How can a small protein cover a sheet where oily side chains lie among hydroxyls and carboxylates, without stranding those polar groups away from water? That is the problem posed by this loop-bordered site on the target, a DUF4367 domain-containing protein from Methanobrevibacter smithii.

Target sequence: MINGYEQDYESIINEDSTNLYGDPIHSYTVSFNGEDGSVTISIMTRYSEPFTQEDALDAGSNNQYMTSTVENIGGKTGKLVEDRSLGHSEYSFWYVEDGVEIVIDSDSVDKIEYVISNAN

Starting binder, 86 residues: MSREELAKLAAETSFRILSLFYEEDEIKINIEQDEDYYIVVIKLKKPITKAQLAKFKHLMYHPDIPVIRYDEEEATIYIYVPKKPQ

Here is the predicted structure of the unmutated complex.
């Protein structure tokens, strides 16, 4: 539950898949809609071994389209990835808790911080 | 693995992931190229949702794939694989 946002129940994806490296991954992905746009939260569990903090800090690249930096947002240390390839900024913040990798996608770092600070 | 092999793997993996959300005939994948990139072009019969795209991008993450773009008007995903290290 996140104040100011409504969970989009039709957006929920709760599926096993295989990533590009061939690892089996369970992911739960959901969008939350607010008046000022939406936020998407992904919670990923790797069956072969738990995610580590270093996995999250490997997210993203630094190139002409993308800037990736280690940040502390809402008390979580992780990787903030800014993707500019569409002519405006799209952000993802990657961090790990208890072997689970969490990614929060938004058009605004402030929304990411709000979600981290206000989600139970 | 070569950059061309990475583009092929990205195409194959994309088809597998998207098959969770689409029928086989709703996904058309071609690998194109220009001077600088192999480009995996994925045309979808219906728009991908934000949650589906997020799941797709996270599963397709690779340090040699700098960007995955989605064109809402064409319902098309583009995966750029540079021919040379960036």
């Amino acid at each position: 539950m996140i104040n100011g946002y409504e969970q989009d129940y039709e957006s929920i994806i709760n599926e096993d898949s295989t990533n590009l490296y061939g690892d089996p991954i369970h992911s739960y992905t959901v969008s939350f809609n607010g008046e000022d746009g939406s936020v998407t939260i992904s919670i990923m569990t790797r069956y072969s071994e738990p995610f580590t903090q270093e996995d999250a800090l490997d997210a993203g690249s630094n190139n002409q389209y993308m800037t990736s930096t280690v940040e502390n947002i809402g008390g979580k240390t992780g990787k903030l990835v800014e993707d500019r390839s569409l002519g405006h900024s799209e952000y993802s913040f990657w961090y790990v808790e208890d072997g689970v990798e969490i990614v929060i996608d938004s058009d605004s770092v402030d929304k990411i911080e709000y979600v981290i600070s206000n989600a139970n | 693995m070569s950059r061309e092999e990475l583009a092929k793997l990205a195409a194959e993996t994309s088809f597998r992931i998207l098959s969770l959300f689409y029928e086989e005939d709703e996904i058309k994948i071609n690998i194109e190229q220009d001077e600088d990139y192999y480009i995996v072009v994925i045309k979808l019969k219906k728009p991908i949702t934000k949650a589906q795209l997020a799941k797709f991008k996270h599963l397709m993450y690779h340090p040699d794939i700098p960007v995955i773009r989605y064109d809402e008007e064409e319902a098309t995903i583009y995966i750029y694989v540079p021919k040379k290290p960036q």

Every structure and binding effect described here is computed rather than measured. Each candidate is made from the running best, initially the starting binder, and compared with it. Changes are always in the binder, and they carry forward only when a candidate becomes the running best.

## Candidate 1

Problem: Loop residue Tyr61 lies against target Ala59 and Gly60, hydrogen bonding to the backbone of Asp58 and Gly60. What does Y61W do?

Solution: The change is predicted to be neutral and is not kept. Tryptophan retains the packing but loses the hydrogen bonds, which suggests that they add little.

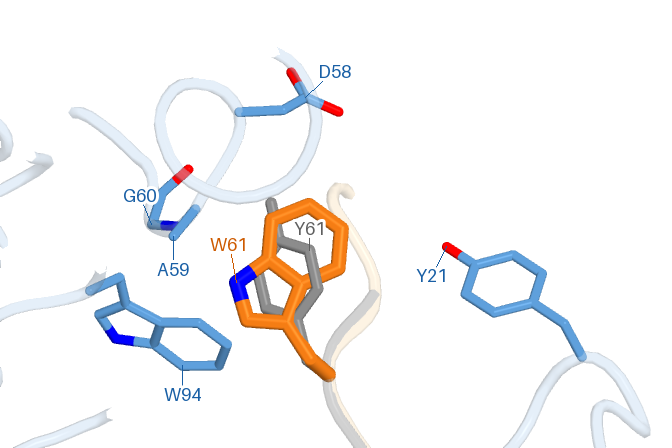
Y61W with target Tyr21, Asp58, Ala59, Gly60 and Trp94, showing the old side chain in gray, the new in orange and target residues in blue. Only one of the repeated predictions is pictured each time, with dashes for its possible hydrogen bonds; only those that persist from model to model count as bonds in the text.

## Candidate 2

Problem: Pro66, in strand 3, only grazes target Asn63 and Met66. How does P66E fare?

Solution: It is predicted to boost binding greatly and becomes the running best. Glu66 rests against target Asn63 and Tyr65, hydrogen bonds to Gln64, and bonds through its backbone to Asn63. Binder Tyr37 also gains a hydrogen bond to target Gln64. Proline has no amide hydrogen to donate, so replacing it plausibly lets the backbone pair with this target loop.

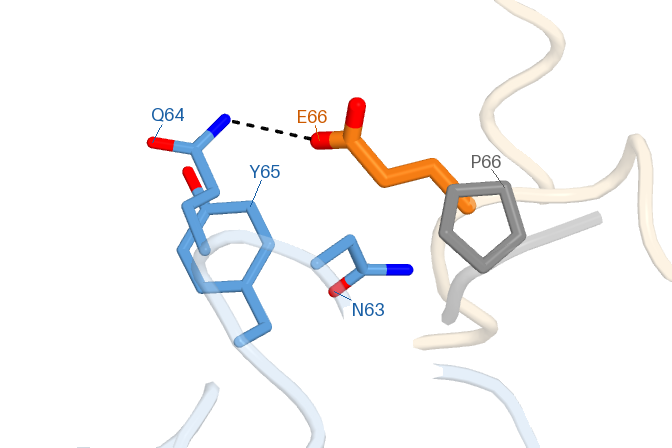
P66E with target Asn63, Gln64 and Tyr65.

## Candidate 3

Problem: Leu9, in helix 1, sits against target Leu20. What follows from L9F?

Solution: The change is predicted to diminish binding and is dropped. Phe9 still meets target Leu20, but binder Ala51 loses contact with target Ile13. The larger ring may nudge the binder without finding a new partner.

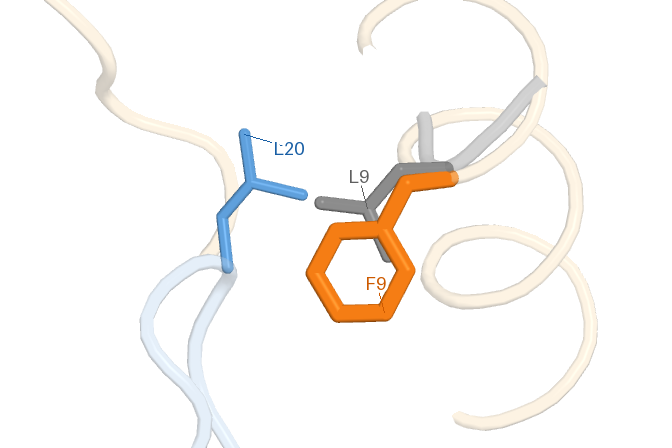
L9F beside target Leu20.

## Candidate 4

Problem: Leu6 in helix 1 brushes target Leu20, while loop residue Met60 rests against it. What happens with L6F and M60Q?

Solution: The pair is predicted to be deleterious, and neither change is kept. Phe6 engages target Leu20, Gln60 hardly reaches it, and binder Lys55 loses its packing against target Ser27. Glutamine may cover leucine less well than methionine does, but either change could be responsible.

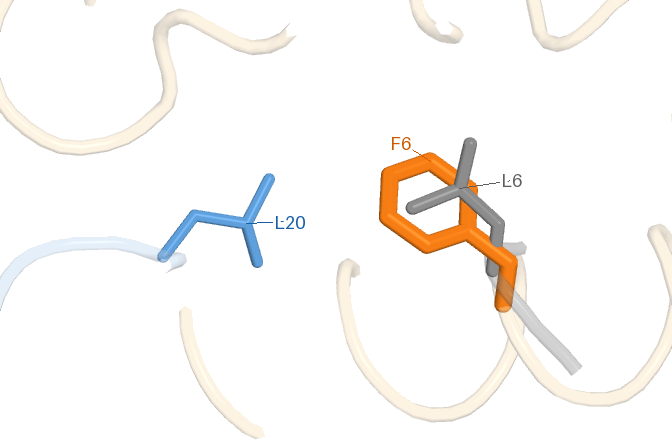
L6F beside target Leu20.

## Candidate 5

Problem: Leu59, in helix 2, contacts target Asn19 and Ile25 and shares a backbone hydrogen bond with target Leu20. Binder Glu66 engages target Asn63, Gln64 and Tyr65. What do L59K and E66Q do?

Solution: Together they are predicted to diminish binding sharply, so both are discarded. Lys59 keeps leucine's contacts and adds target Ser17 and Ser27, but binder Lys55 loses its hydrogen bonds to those serines. Gln66 loses the bond to target Gln64. Competition between neighboring lysines is a possible cause, although neither change is tested alone.

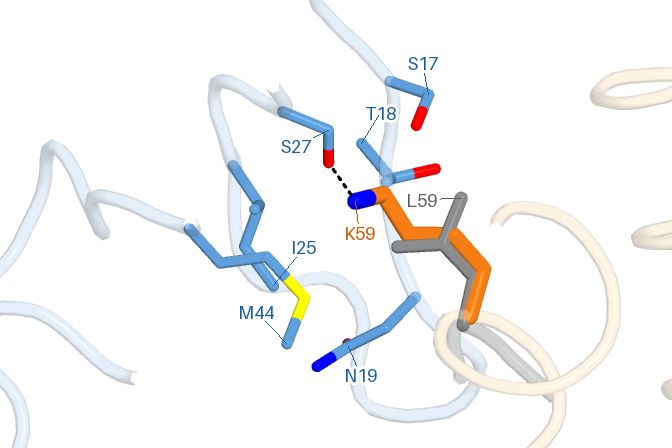
L59K with target Ser17, Asn19, Ile25 and Ser27.

## Candidate 6

Problem: Leu6, in helix 1, makes only glancing contact with target Leu20. What is the effect of L6N?

Solution: It is predicted to be deleterious and is set aside. Asn6 has no stable target partner, and binder Lys55 and Arg69 lose packing against target Ser27 and Ser85, respectively. Asparagine suits helices poorly, so it may unsettle the binder's own structure.

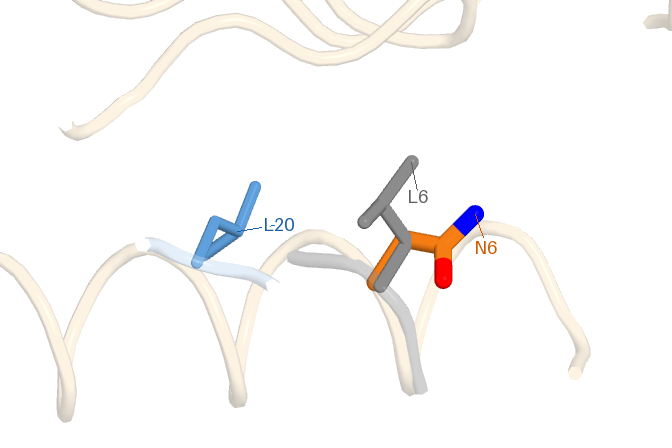
L6N near target Leu20.

## Candidate 7

Problem: Gln52, in helix 2, leans on target Ile13. How does Q52R fare?

Solution: Arginine is predicted to diminish binding, so glutamine stays. Arg52 still touches target Ile13, but binder Ala51 no longer does, and binder Lys55 loses a hydrogen bond to the backbone of target Glu15. The longer side chain may disturb how the helix sits.

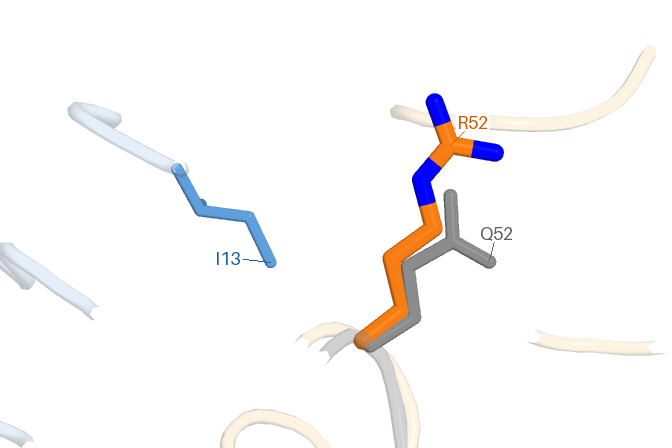
Q52R beside target Ile13.

## Candidate 8

Problem: Ile17, in helix 1, skims target Thr18, and binder Tyr61 contacts the target from Asp58 to Gly60. What comes of I17T with Y61W?

Solution: The pair is predicted to be beneficial, and both changes join the running best. Thr17 still only skims target Thr18, while Trp61 lies against target Ala59 and Gly60 without tyrosine's hydrogen bonds. The neutral result for Y61W in the starting binder hints at a role for I17T or the combination, but the contacts do not explain the gain.

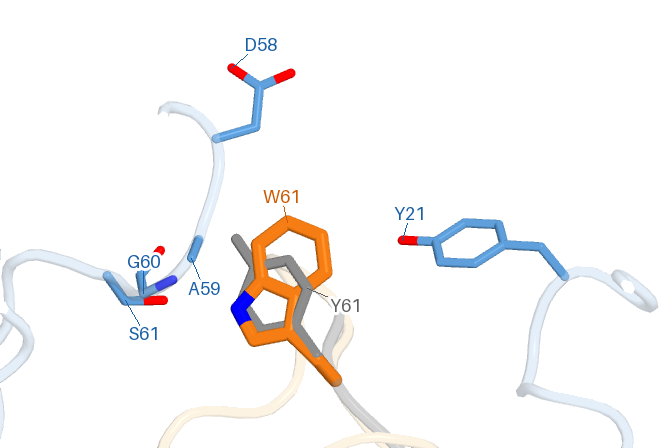
Y61W with target Tyr21, Asp58, Ala59, Gly60 and Ser61.

## Candidate 9

Problem: Binder Met60 covers target Leu20, and binder Glu66 meets target Asn63, Gln64 and Tyr65. What do M60F and E66K do?

Solution: This combination is predicted to be strongly deleterious and is rejected. Phe60 stays on target Leu20, but Lys66 trades glutamate's partners for target Gly60 and Ser61. Binder Tyr37 loses its bond to target Gln64, and binder Leu59 leaves target Ile25. Losing the hold on the target loop probably matters, though the two changes cannot be separated.

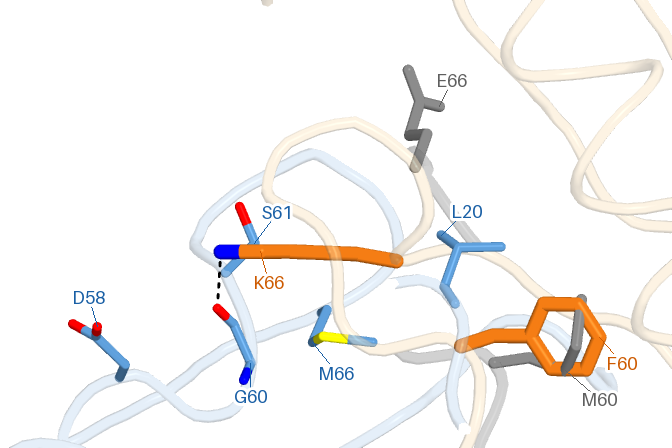
E66K and M60F, with the old binder overlaid on the new pose, near target Leu20, Asp58, Gly60, Ser61 and Met66.

## Candidate 10

Problem: Arg16, in helix 1, just reaches target Thr18. What follows from R16V?

Solution: The change is predicted to be neutral, leaving the running best as it is. Val16 makes no lasting target contact, so arginine's light touch appears dispensable.

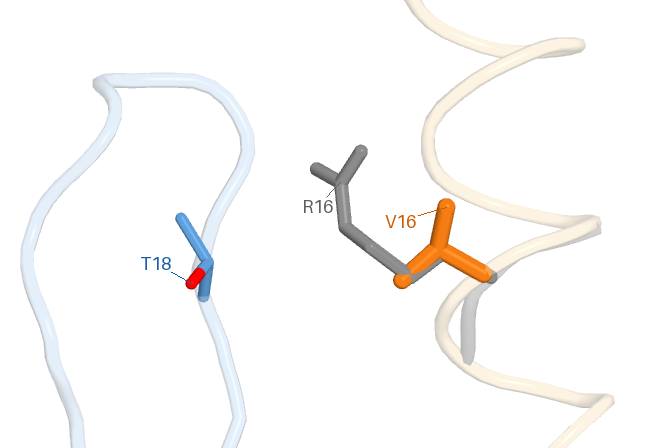
R16V near target Thr18.

## Candidate 11

Problem: In helix 2, Ala51 nestles against target Ser11 and Ile13, while Ala54 grazes target Thr40 and Asp105. How do A51K and A54V fare?

Solution: They are predicted to diminish binding greatly and are dropped. Lys51 touches target Ser11 and Ser31 but not Ile13, and Val54 makes only faint contacts. Binder Lys50 and Lys55 lose hydrogen bonds to target Ser38 and Ser17, respectively, and binder Gln52 leaves target Ile13. Extra bulk at either position may lever the helix away from the sheet.

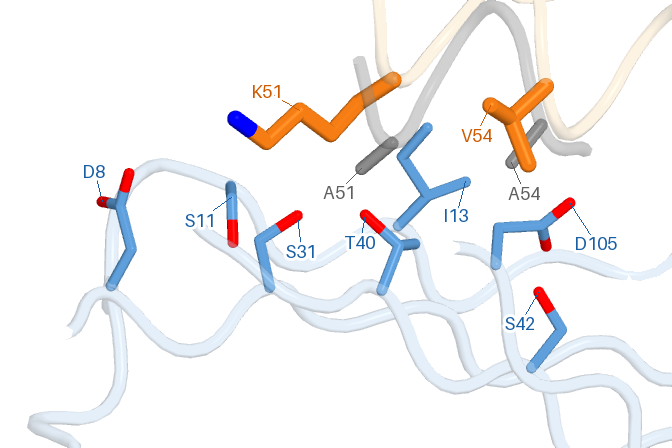
A51K and A54V with target Ser11, Ile13, Ser31, Thr40, Ser42 and Asp105.

## Candidate 12

Problem: His58, in helix 2, hydrogen bonds to target Ser42 and Asp105 and lies against Met44, Trp94 and Val103. What does H58E do?

Solution: It is predicted to be neutral, and histidine remains. Glu58 keeps the packing and the bond to target Ser42, but replaces the bond to Asp105 with a close approach of like charges. The retained contacts may matter more than charge here.

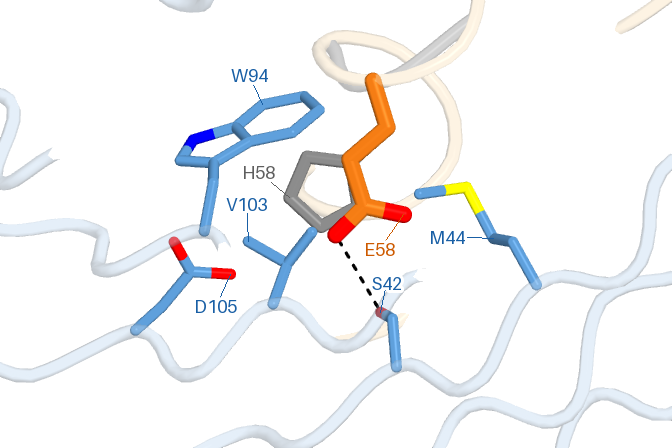
H58E among target Ser42, Met44, Trp94, Val103 and Asp105.

## Candidate 13

Problem: Lys55, in helix 2, lies along target Ile13 and Ser27 and hydrogen bonds to Ser17 and Ser27. What is the effect of K55F?

Solution: Phenylalanine is predicted to boost binding and enters the running best. It gives up the hydrogen bonds and covers target Ile13, Glu15 and Ser27. Binder Leu20 now meets target Glu15, and binder Lys57 forms a salt bridge with target Asp83, while binder His62 leaves target Leu20. A flat, nonpolar ring is probably easier to bury against this sheet than a flexible, charged chain.

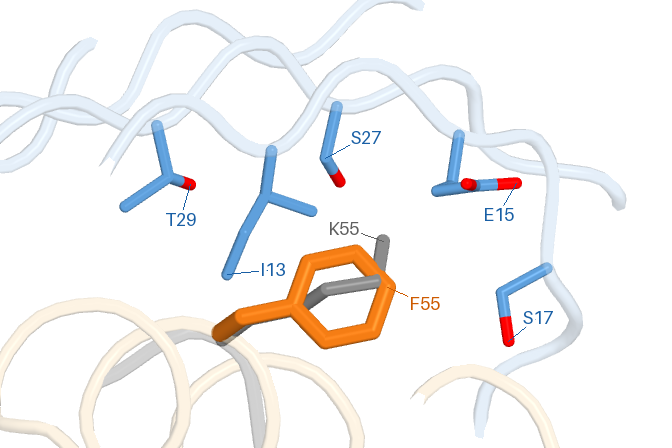
K55F with target Ile13, Glu15, Ser17, Ser27 and Thr29.

## Candidate 14

Problem: Tyr70, in strand 3, lightly brushes target Leu86. What happens with Y70W?

Solution: The swap is predicted to be neutral and is not adopted. Binder His62 regains target Leu20, but Trp70 still only brushes target Leu86, apparently too far out for a larger ring to help.

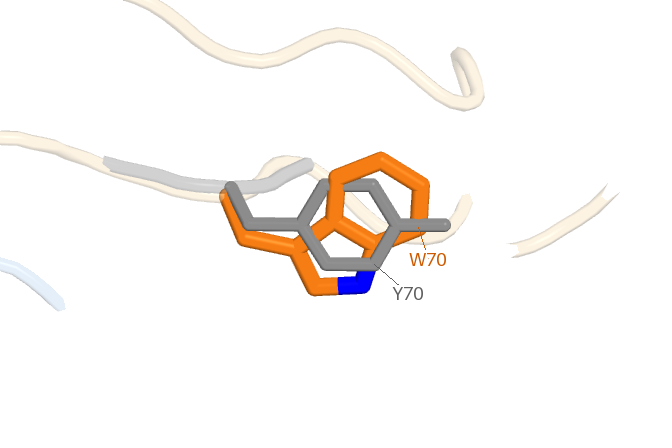
Y70W, with no target residue close enough to be drawn.

## Candidate 15

Problem: In the running best, loop residue Trp61 rests on target Gly60. How does W61L fare?

Solution: Leucine is predicted to be neutral, so tryptophan stays. Leu61 contacts target Ala59 and Trp94 instead, which suggests that one small nonpolar contact can substitute for another.

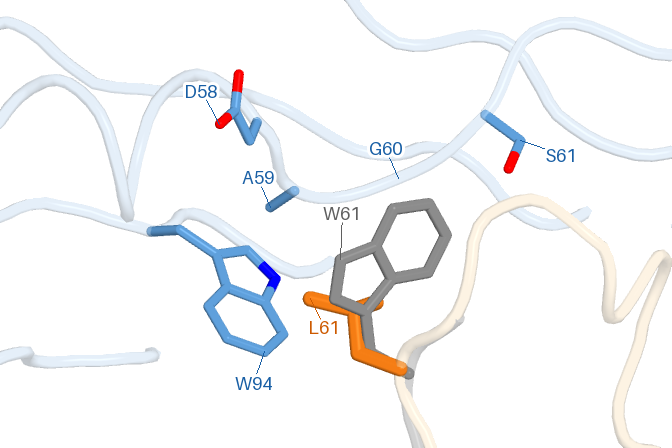
W61L with target Asp58, Ala59, Gly60, Ser61 and Trp94.

## Candidate 16

Problem: Leu9, in helix 1, lies against target Leu20. What does L9I do?

Solution: The change is predicted to be neutral and is not carried forward. Ile9 only grazes target Leu20. Taken with L9F, this suggests that modest size matters more here than close contact.

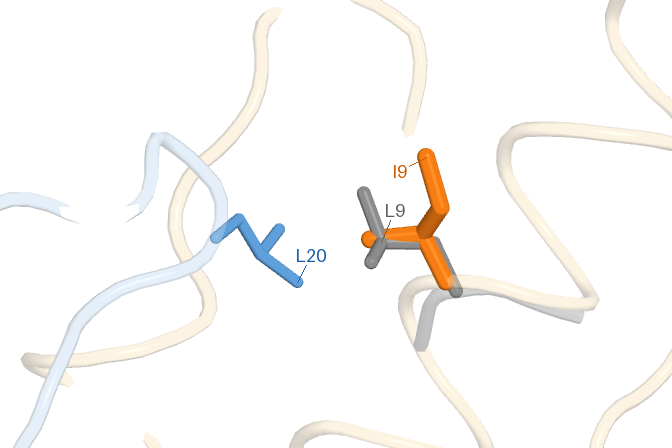
L9I beside target Leu20.

## Candidate 17

Problem: Ala51, in helix 2, now contacts target Ser11. What follows from A51Y?

Solution: Tyrosine is predicted to be deleterious, and alanine is retained. Tyr51 touches target Glu10 and Ser11 and hydrogen bonds to the Glu10 backbone, while binder His62 regains target Leu20. These added contacts do not explain the loss, though a small residue may let the helix sit better.

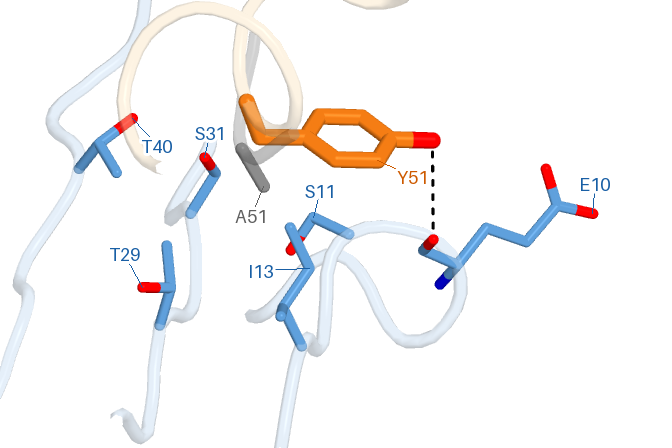
A51Y with target Glu10, Ser11, Ile13, Thr29, Ser31 and Thr40.

## Candidate 18

Problem: Binder Trp61 rests on target Gly60, while binder Glu66 hydrogen bonds to target Asn63 and Gln64 and touches Tyr65. What comes of W61Q with E66S?

Solution: The pair is predicted to be neutral, and the running best stands. Gln61 contacts target Ala59 and Trp94 and bonds to the Gly60 backbone. Ser66 loses target Gln64 but keeps Tyr65 and its backbone bond to Asn63. Binder Lys57 loses its salt bridge to target Asp83. Unless the changes offset each other, the backbone at position 66 seems more important than the carboxylate.

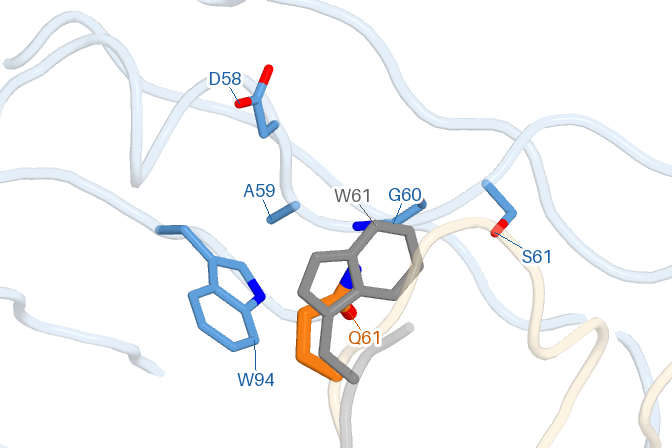
W61Q with target Asp58, Ala59, Gly60, Ser61 and Trp94.

## The design and its lessons

The overall best is candidate 13, which carries I17T, K55F, Y61W and P66E. Together these changes are predicted to boost binding greatly over the start.

Final sequence: MSREELAKLAAETSFRTLSLFYEEDEIKINIEQDEDYYIVVIKLKKPITKAQLAFFKHLMWHPDIEVIRYDEEEATIYIYVPKKPQ

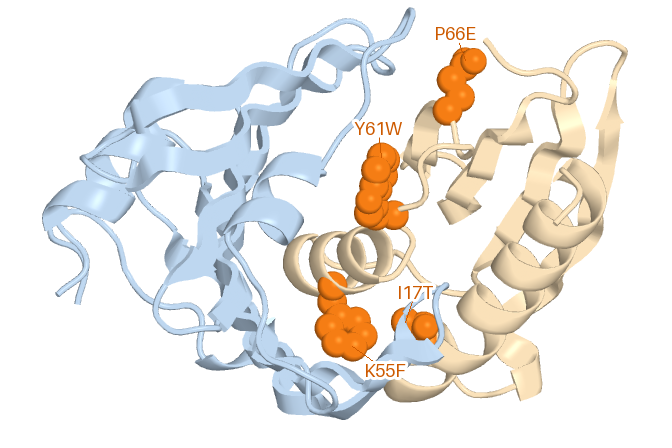
The whole final complex, with the target in pale blue, the binder in pale orange and side chains that differ from the start as orange spheres.

The predictions favor a binder whose helix 2 lies closely on the target sheet. That means a small alanine at 51, phenylalanine at 55 over target Ile13, Glu15 and Ser27, and leucine at 59 against target Asn19 and Ile25. Position 58 accepts histidine or glutamate, both of which reach target Ser42 and the hydrophobic patch beside it.

On the target's loops, the predictions favor a residue at binder position 66 whose backbone bonds to target Asn63, as with glutamate or, in a paired change, serine. Moderately sized nonpolar side chains at binder positions 6, 9 and 60 suit the area around target Leu20, while position 61 tolerates varied chemistry.

The changes to avoid are bulk at 51, arginine at 52, phenylalanine at 9 and asparagine at 6. Lysine at 59 or 66 is also suspect, although each appears only alongside another change.